An arginine on a strand near the end of the chain is the most distinctive residue of this site, offering a partner both a long side chain to lean on and an accessible backbone. Nearby lies a helix with a greasy face and an arginine toward each end. The target is the sulfur reduction protein DsrE from Nitrospirales, and the design is an 82-residue minibinder.

Target sequence: MQKKTLGILLSTPPAHRNTAVALGLLQVAGERNIIVSLYLIDDGVHHLSTPSFSEFRCPHVKLFVCAYGCMQRQIPSSSTDKDIVFCGLVILSNIIRGTDRFLALN

Starting binder: MSEEEKDLEEMERRLGKIARDYIKGKKSFPETLLEMLDVYIEMGDKPPLSELHEKAQEIFMKALYIVLEENEKENEKIQKNQ

The binder's second and third helices lie across the target's R17–R32 helix and its R101–L105 strand. Every structure and every effect on binding described here is computed, not measured. Each trial modifies the running best, initially the starting design, and substitutions always refer to the binder.

## Trial 1: M61E

M61, on the binder's third helix, rests against the target's L103 and L105. With glutamate there, predicted binding is about the same, and the substitution is not kept. E61 still touches L103 and trades L105 for a hydrogen bond to the backbone of A104, a bond the binder's Q57 gives up. These changes may roughly cancel.

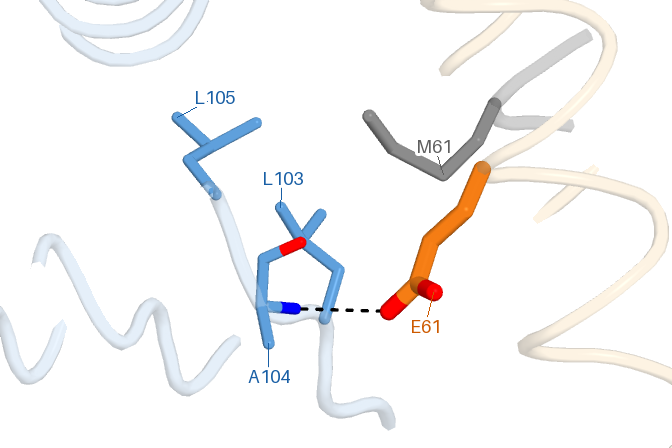
M61E beside target L103, A104 and L105, with the old side chain gray, the new one orange and the target blue. Here and below, any dashes link polar atoms that lie close in one sampled model; the text goes by what most predictions agree on, which may be fewer bonds.

## Trial 2: G44D and H53F

G44, on the second helix, makes a backbone hydrogen bond to the target's R101. H53, on the third, lies against R101 and F102 and hydrogen-bonds to the F102 backbone. The pair scores far below the running best, with no reliable placement on the target. Phenylalanine cannot make histidine's hydrogen bond, and aspartate adds bulk and charge where there was no side chain. Either could be responsible.

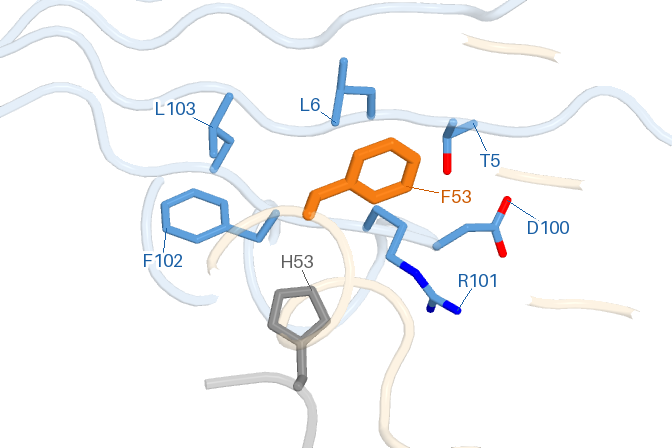
H53F, overlaid on the earlier design's pose, near target R101 and F102.

## Trial 3: E69K

E69, on the third helix, only grazes the target's R17. The lysine variant is predicted to bind more weakly. K69 is just as loosely engaged, while the binder's Y65 loses its hydrogen bond to the target's N18. A positive charge near arginine could be unfavorable in this setting, but so faint a contact explains little.

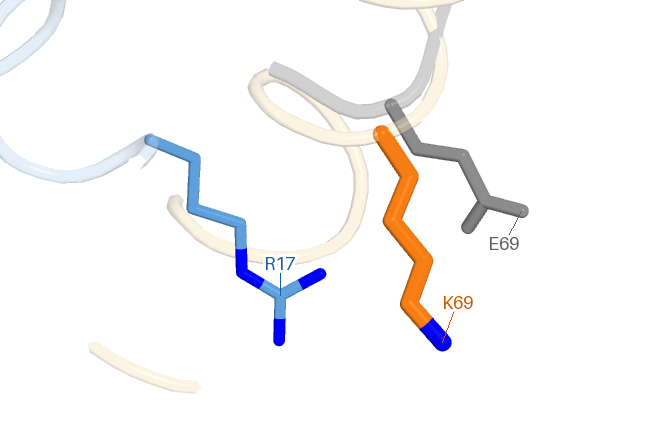
E69K near target R17.

## Trial 4: L37V

L37, in the middle of the second helix, nestles against the target's V28, A29 and I34. Valine is predicted to weaken binding greatly. It reaches only V28, suggesting that this hydrophobic hollow needs leucine's extra length.

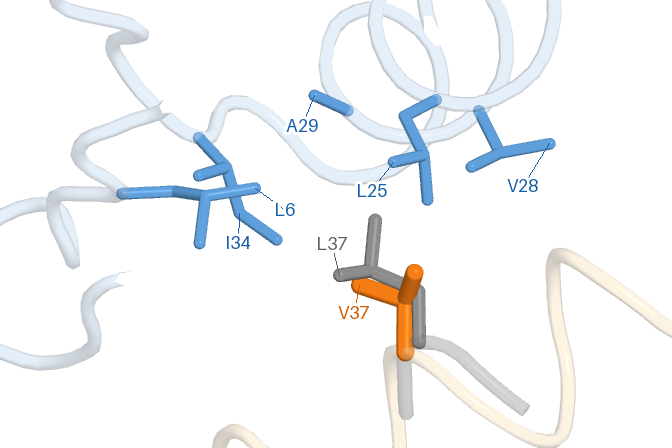
L37V facing target V28, A29 and I34.

## Trial 5: M61W

Tryptophan replaces the methionine that lies on the target's L103 and L105. The variant scores far below the running best. W61 loses L103 and only brushes A104 and L105. The rigid ring probably cannot settle against the strand as a slender, flexible side chain can.

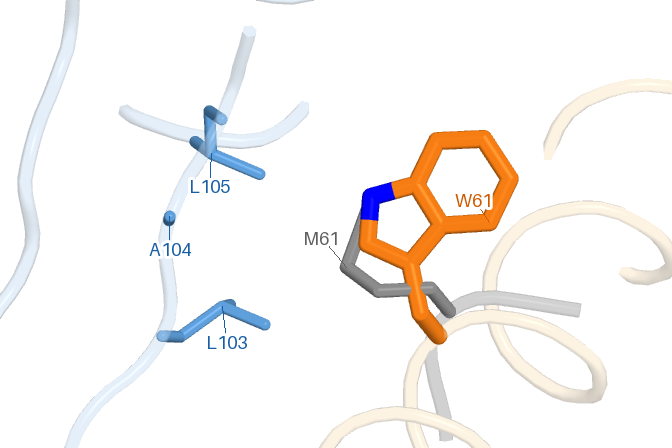
W61 replacing M61 beside target L103, A104 and L105.

## Trial 6: D38E and E72A

Both original residues form salt bridges: D38 on the second helix with the target's R32, and E72 on the third with R17. The new pair is predicted to bind much more weakly. E38 preserves its bridge, whereas A72 has no lasting contact, and the binder's L68 also leaves R17. That makes E72A the likelier cause, though neither substitution is tested alone.

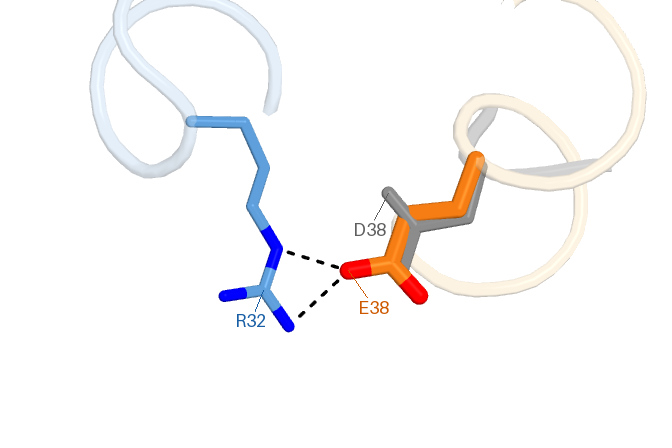
D38E next to target R32.

## Trial 7: H53Y

H53 touches the target's R101 and F102 and bonds to the F102 backbone. Tyrosine is predicted to weaken binding. It reproduces those contacts, but the binder's nearby loop residues P48 and L49 come away from the target's I96. The larger ring may nudge the loop aside.

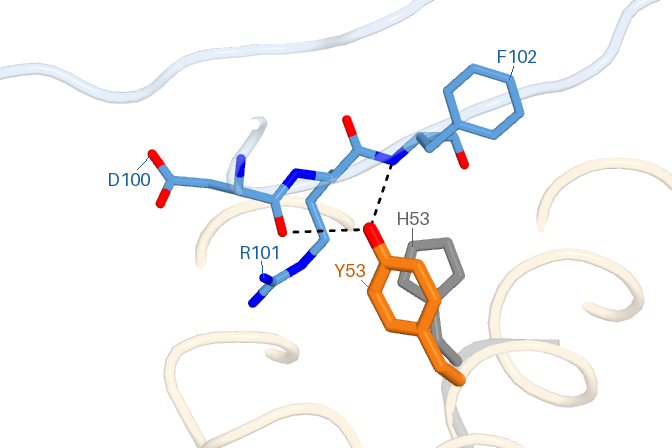
H53Y with target D100, R101 and F102.

## Trial 8: L33M and G44I

On the second helix, L33 covers the target's G24 and V28, and G44 bonds through its backbone to R101. Together the substitutions score far below the running best. M33 shifts from V28 to L25, while I44 presses against D100 and R101 without the backbone bond. Position 44 may have little room for a side chain, but the two effects cannot be separated.

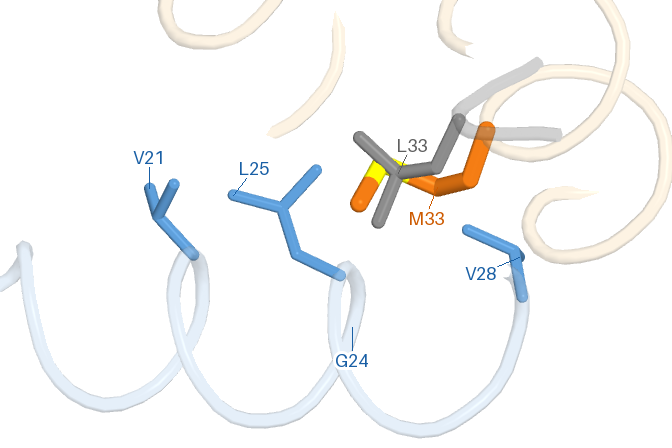
L33M against target G24, L25 and V28.

## Trial 9: L68G

L68, on the third helix, leans on the target's R17 and V21. The glycine variant is predicted to bind more tightly and becomes the running best. G68 hardly meets either residue, but the binder's F29 now lies against A20 and V21, and its I41 gains a backbone hydrogen bond to R101, though some other contacts with R101 and R32 fade. Removing the leucine may let the helices seat better. The same gains appear with M61E without an improvement, so they are not the whole explanation.

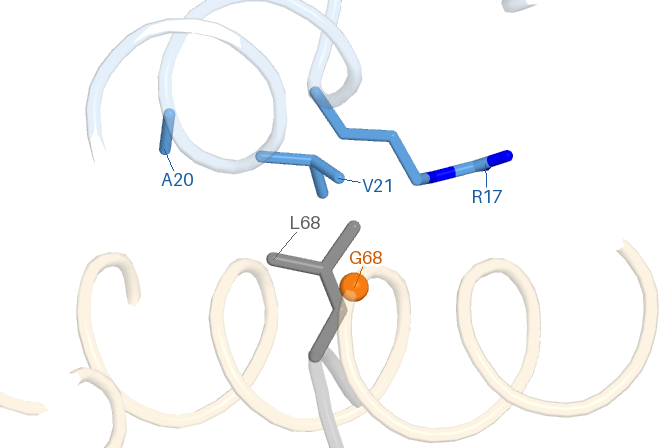
L68G near target R17, A20 and V21.

## Trial 10: D45W

In the running best, which now carries G68, D45 at the end of the second helix forms a salt bridge with the target's K4. Tryptophan scores far below it and yields no dependable complex. Losing the charge pair and adding a bulky ring could both contribute.

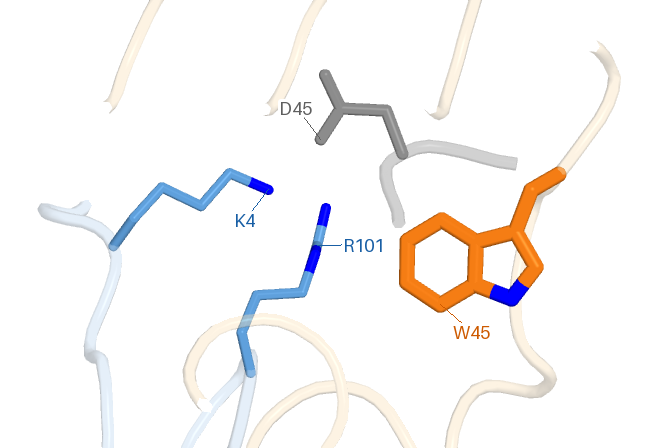
D45W, overlaid on the earlier design's pose, near target K4 and R101.

## Trial 11: L37F and L64F

L37 sits against the target's V28, A29 and I34, while L64, on the third helix, meets V21, L25 and L103. The double substitution is predicted to weaken binding sharply, and the binder has no convincing position. Aromatic rings may overfill one or both spaces.

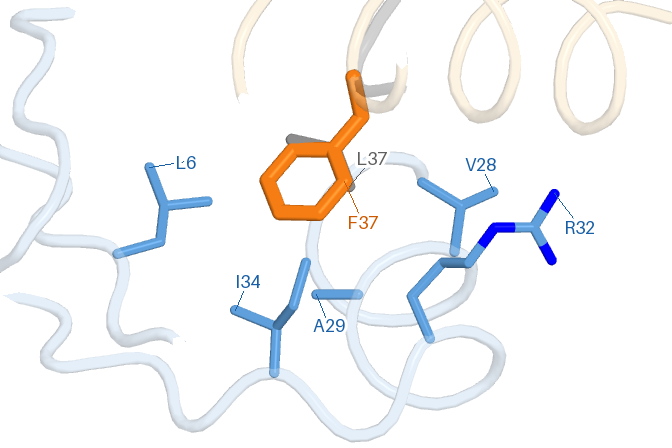
L37F, overlaid on the earlier design's pose, among target V28, A29 and I34.

## Trial 12: L64F

Here only L64 changes, at the spot where it spans the target's helix (V21, L25) and strand (L103). This variant scores far below the running best, again without a trustworthy placement. L64F alone is therefore enough to disrupt the modelled complex, probably because the ring does not fit. The effect of L37F remains unknown.

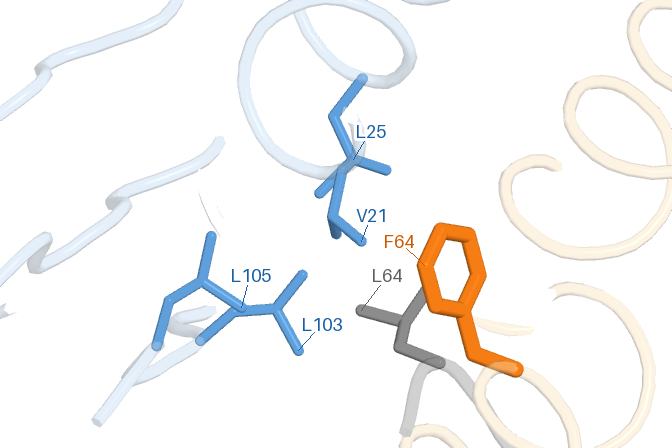
L64F among target V21, L25, L103 and L105.

## Trial 13: P30K

P30, early in the second helix, skims the target's Q27 and V28. Lysine leaves predicted binding essentially unchanged and is not carried forward. K30 lies on V28 and forms a salt bridge with E31. At the rim of the interface, such a pair may gain little over contact with water.

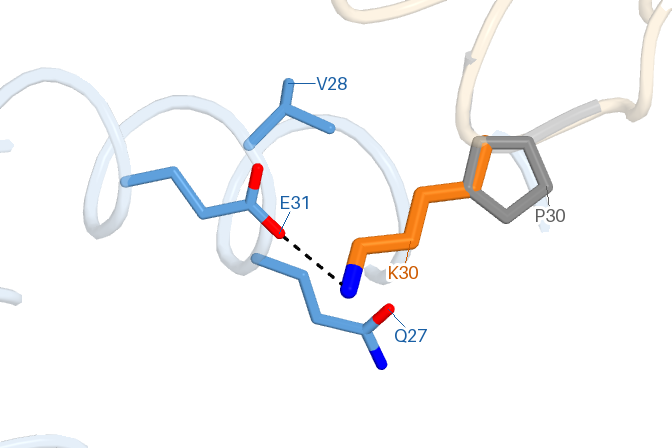
P30K beside target Q27, V28 and E31.

## Trial 14: D38Y

D38 pairs with the positive charge of the target's R32. With tyrosine, the design is predicted to bind much more weakly, and no clear binding arrangement emerges. A large neutral ring removes the salt bridge and may also crowd the arginine.

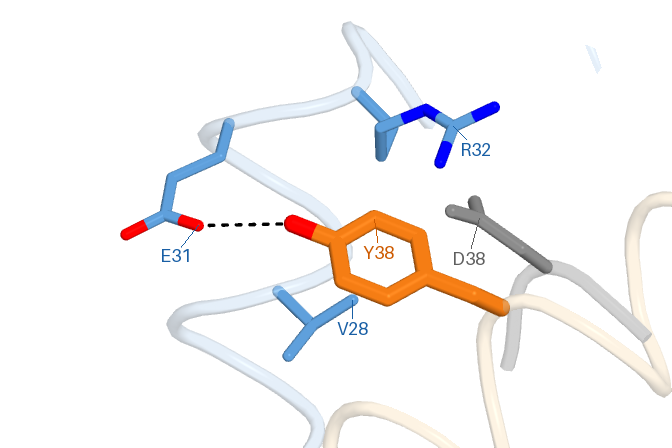
D38Y near target V28, E31 and R32.

## Trial 15: L34I and Y40F

On the second helix, L34 touches the target's V28 and R32. Y40 lies along R101, bonds to it through the backbone, and also hydrogen-bonds to the F102 backbone. The pair scores below the running best. I34 keeps its neighbors and adds E31, while F40 keeps R101 but loses the F102 bond. The missing hydroxyl is a plausible cause, although isoleucine may share the blame.

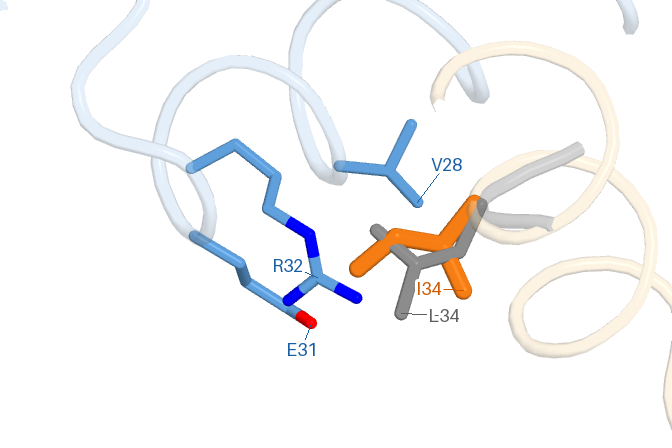
L34I with target V28, E31 and R32.

## Trial 16: L34K

L34, which rests on the target's V28 and R32, now becomes lysine. This is predicted to weaken binding. K34 touches the same residues but puts a positive charge close to R32, and the binder's L33 and L37 lose V28 and A29, respectively. Repulsion may loosen this stretch of helix.

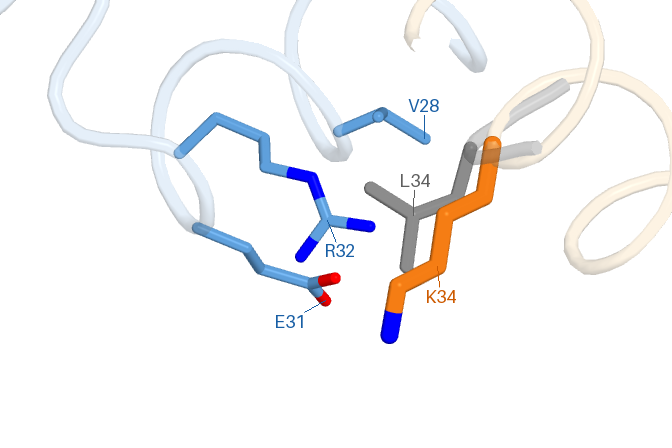
L34K beside target V28, E31 and R32.

## Trial 17: M61E and E69K

In the running best, M61 touches the target's L103 and A104, and E69 is at the fringe of R17. The variant is predicted to bind more tightly, and both substitutions join G68 in the new running best. E61 keeps L103 and hydrogen-bonds to the A104 backbone, while K69 now lies against R17.

On the starting design, M61E made no real difference and E69K scored below it. The space opened by G68 may change how this helix sits, or the two substitutions may help each other. Neither can take the credit alone.

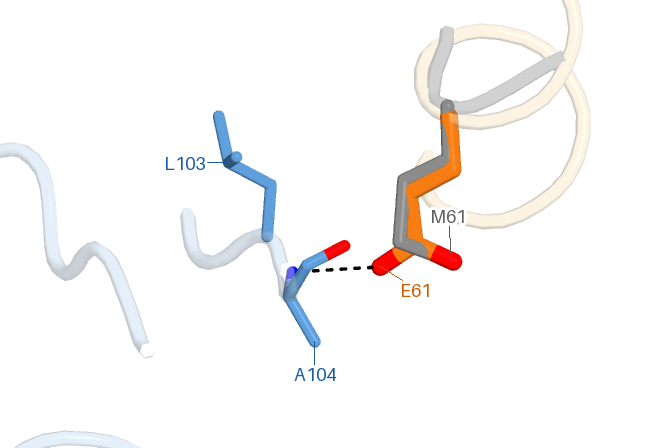
M61E with target L103 and A104.

## Trial 18: T32A and E70Q

Neither T32, on the second helix, nor E70, on the third, has a persistent contact with the target. The variant scores about level with the running best, which stays as it is. A32 and Q70 are equally uninvolved, which likely explains the tolerance.

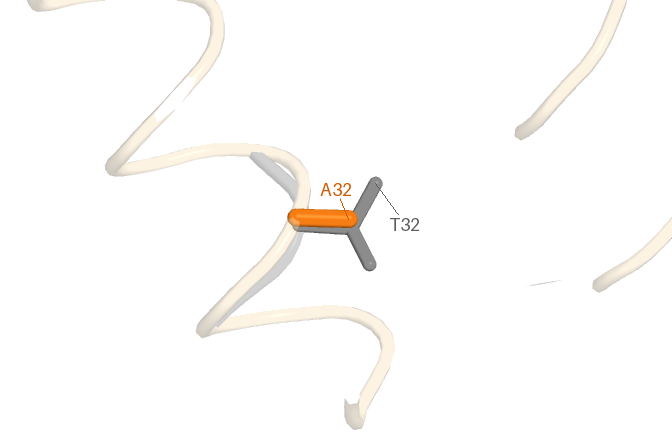
T32A, with no target residue close enough to be drawn.

## Trial 19: D38S and E61V

D38 holds the salt bridge to the target's R32, and E61 touches L103 and bonds to the A104 backbone. This pair is predicted to weaken binding greatly. S38 and V61 scarcely reach R32 and L103, and both polar links are gone. The shorter side chains probably cost contact on both helices, in unknown proportions.

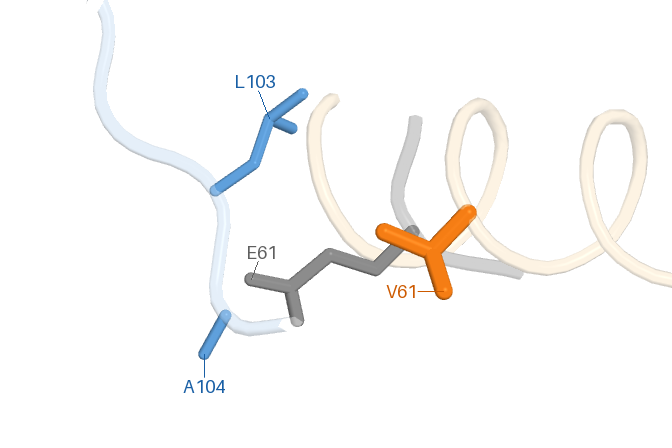
E61V beside target L103 and A104.

## What the target wants

The best design overall comes from trial 17. It carries M61E, L68G and E69K, scores above the start, and has a confidently predicted interface.

Final binder: MSEEEKDLEEMERRLGKIARDYIKGKKSFPETLLEMLDVYIEMGDKPPLSELHEKAQEIFEKALYIVGKENEKENEKIQKNQ

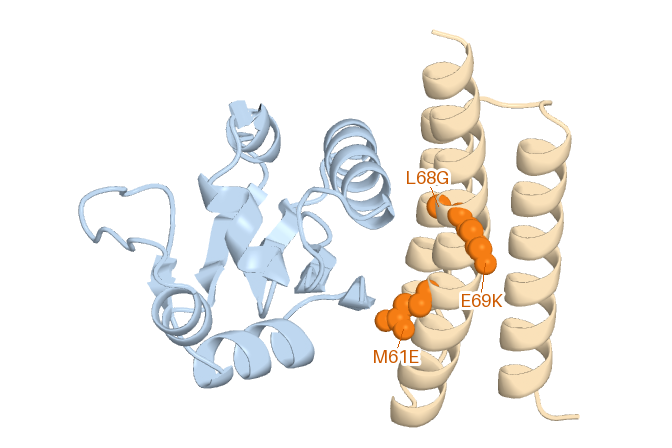
The final complex, with the target pale blue, the binder pale orange and the side chains that differ from the start as orange spheres.

The predictions favor a closely fitted hydrophobic center. Leucine suits binder position 37, against the target's V28, A29 and I34, and position 64, against V21, L25 and L103. The binder's F29, L33, L34 and F60 extend that surface. Along the target's strand, the favored design makes hydrogen bonds: Y40 and I41 to R101 through the backbone, Y40 to F102, and a slender E61 to A104.

Around the edges, the predictions favor acidic binder residues facing the target's basic ones: D38 for R32 and, on less direct evidence, E72 for R17 and D45 for K4. They also favor glycine over leucine at binder position 68, with K69 helpful only in the company of G68 and E61. They disfavor shortening L37, placing a positive charge at 34, and introducing large rings at 38, 45, 53, 61 or 64.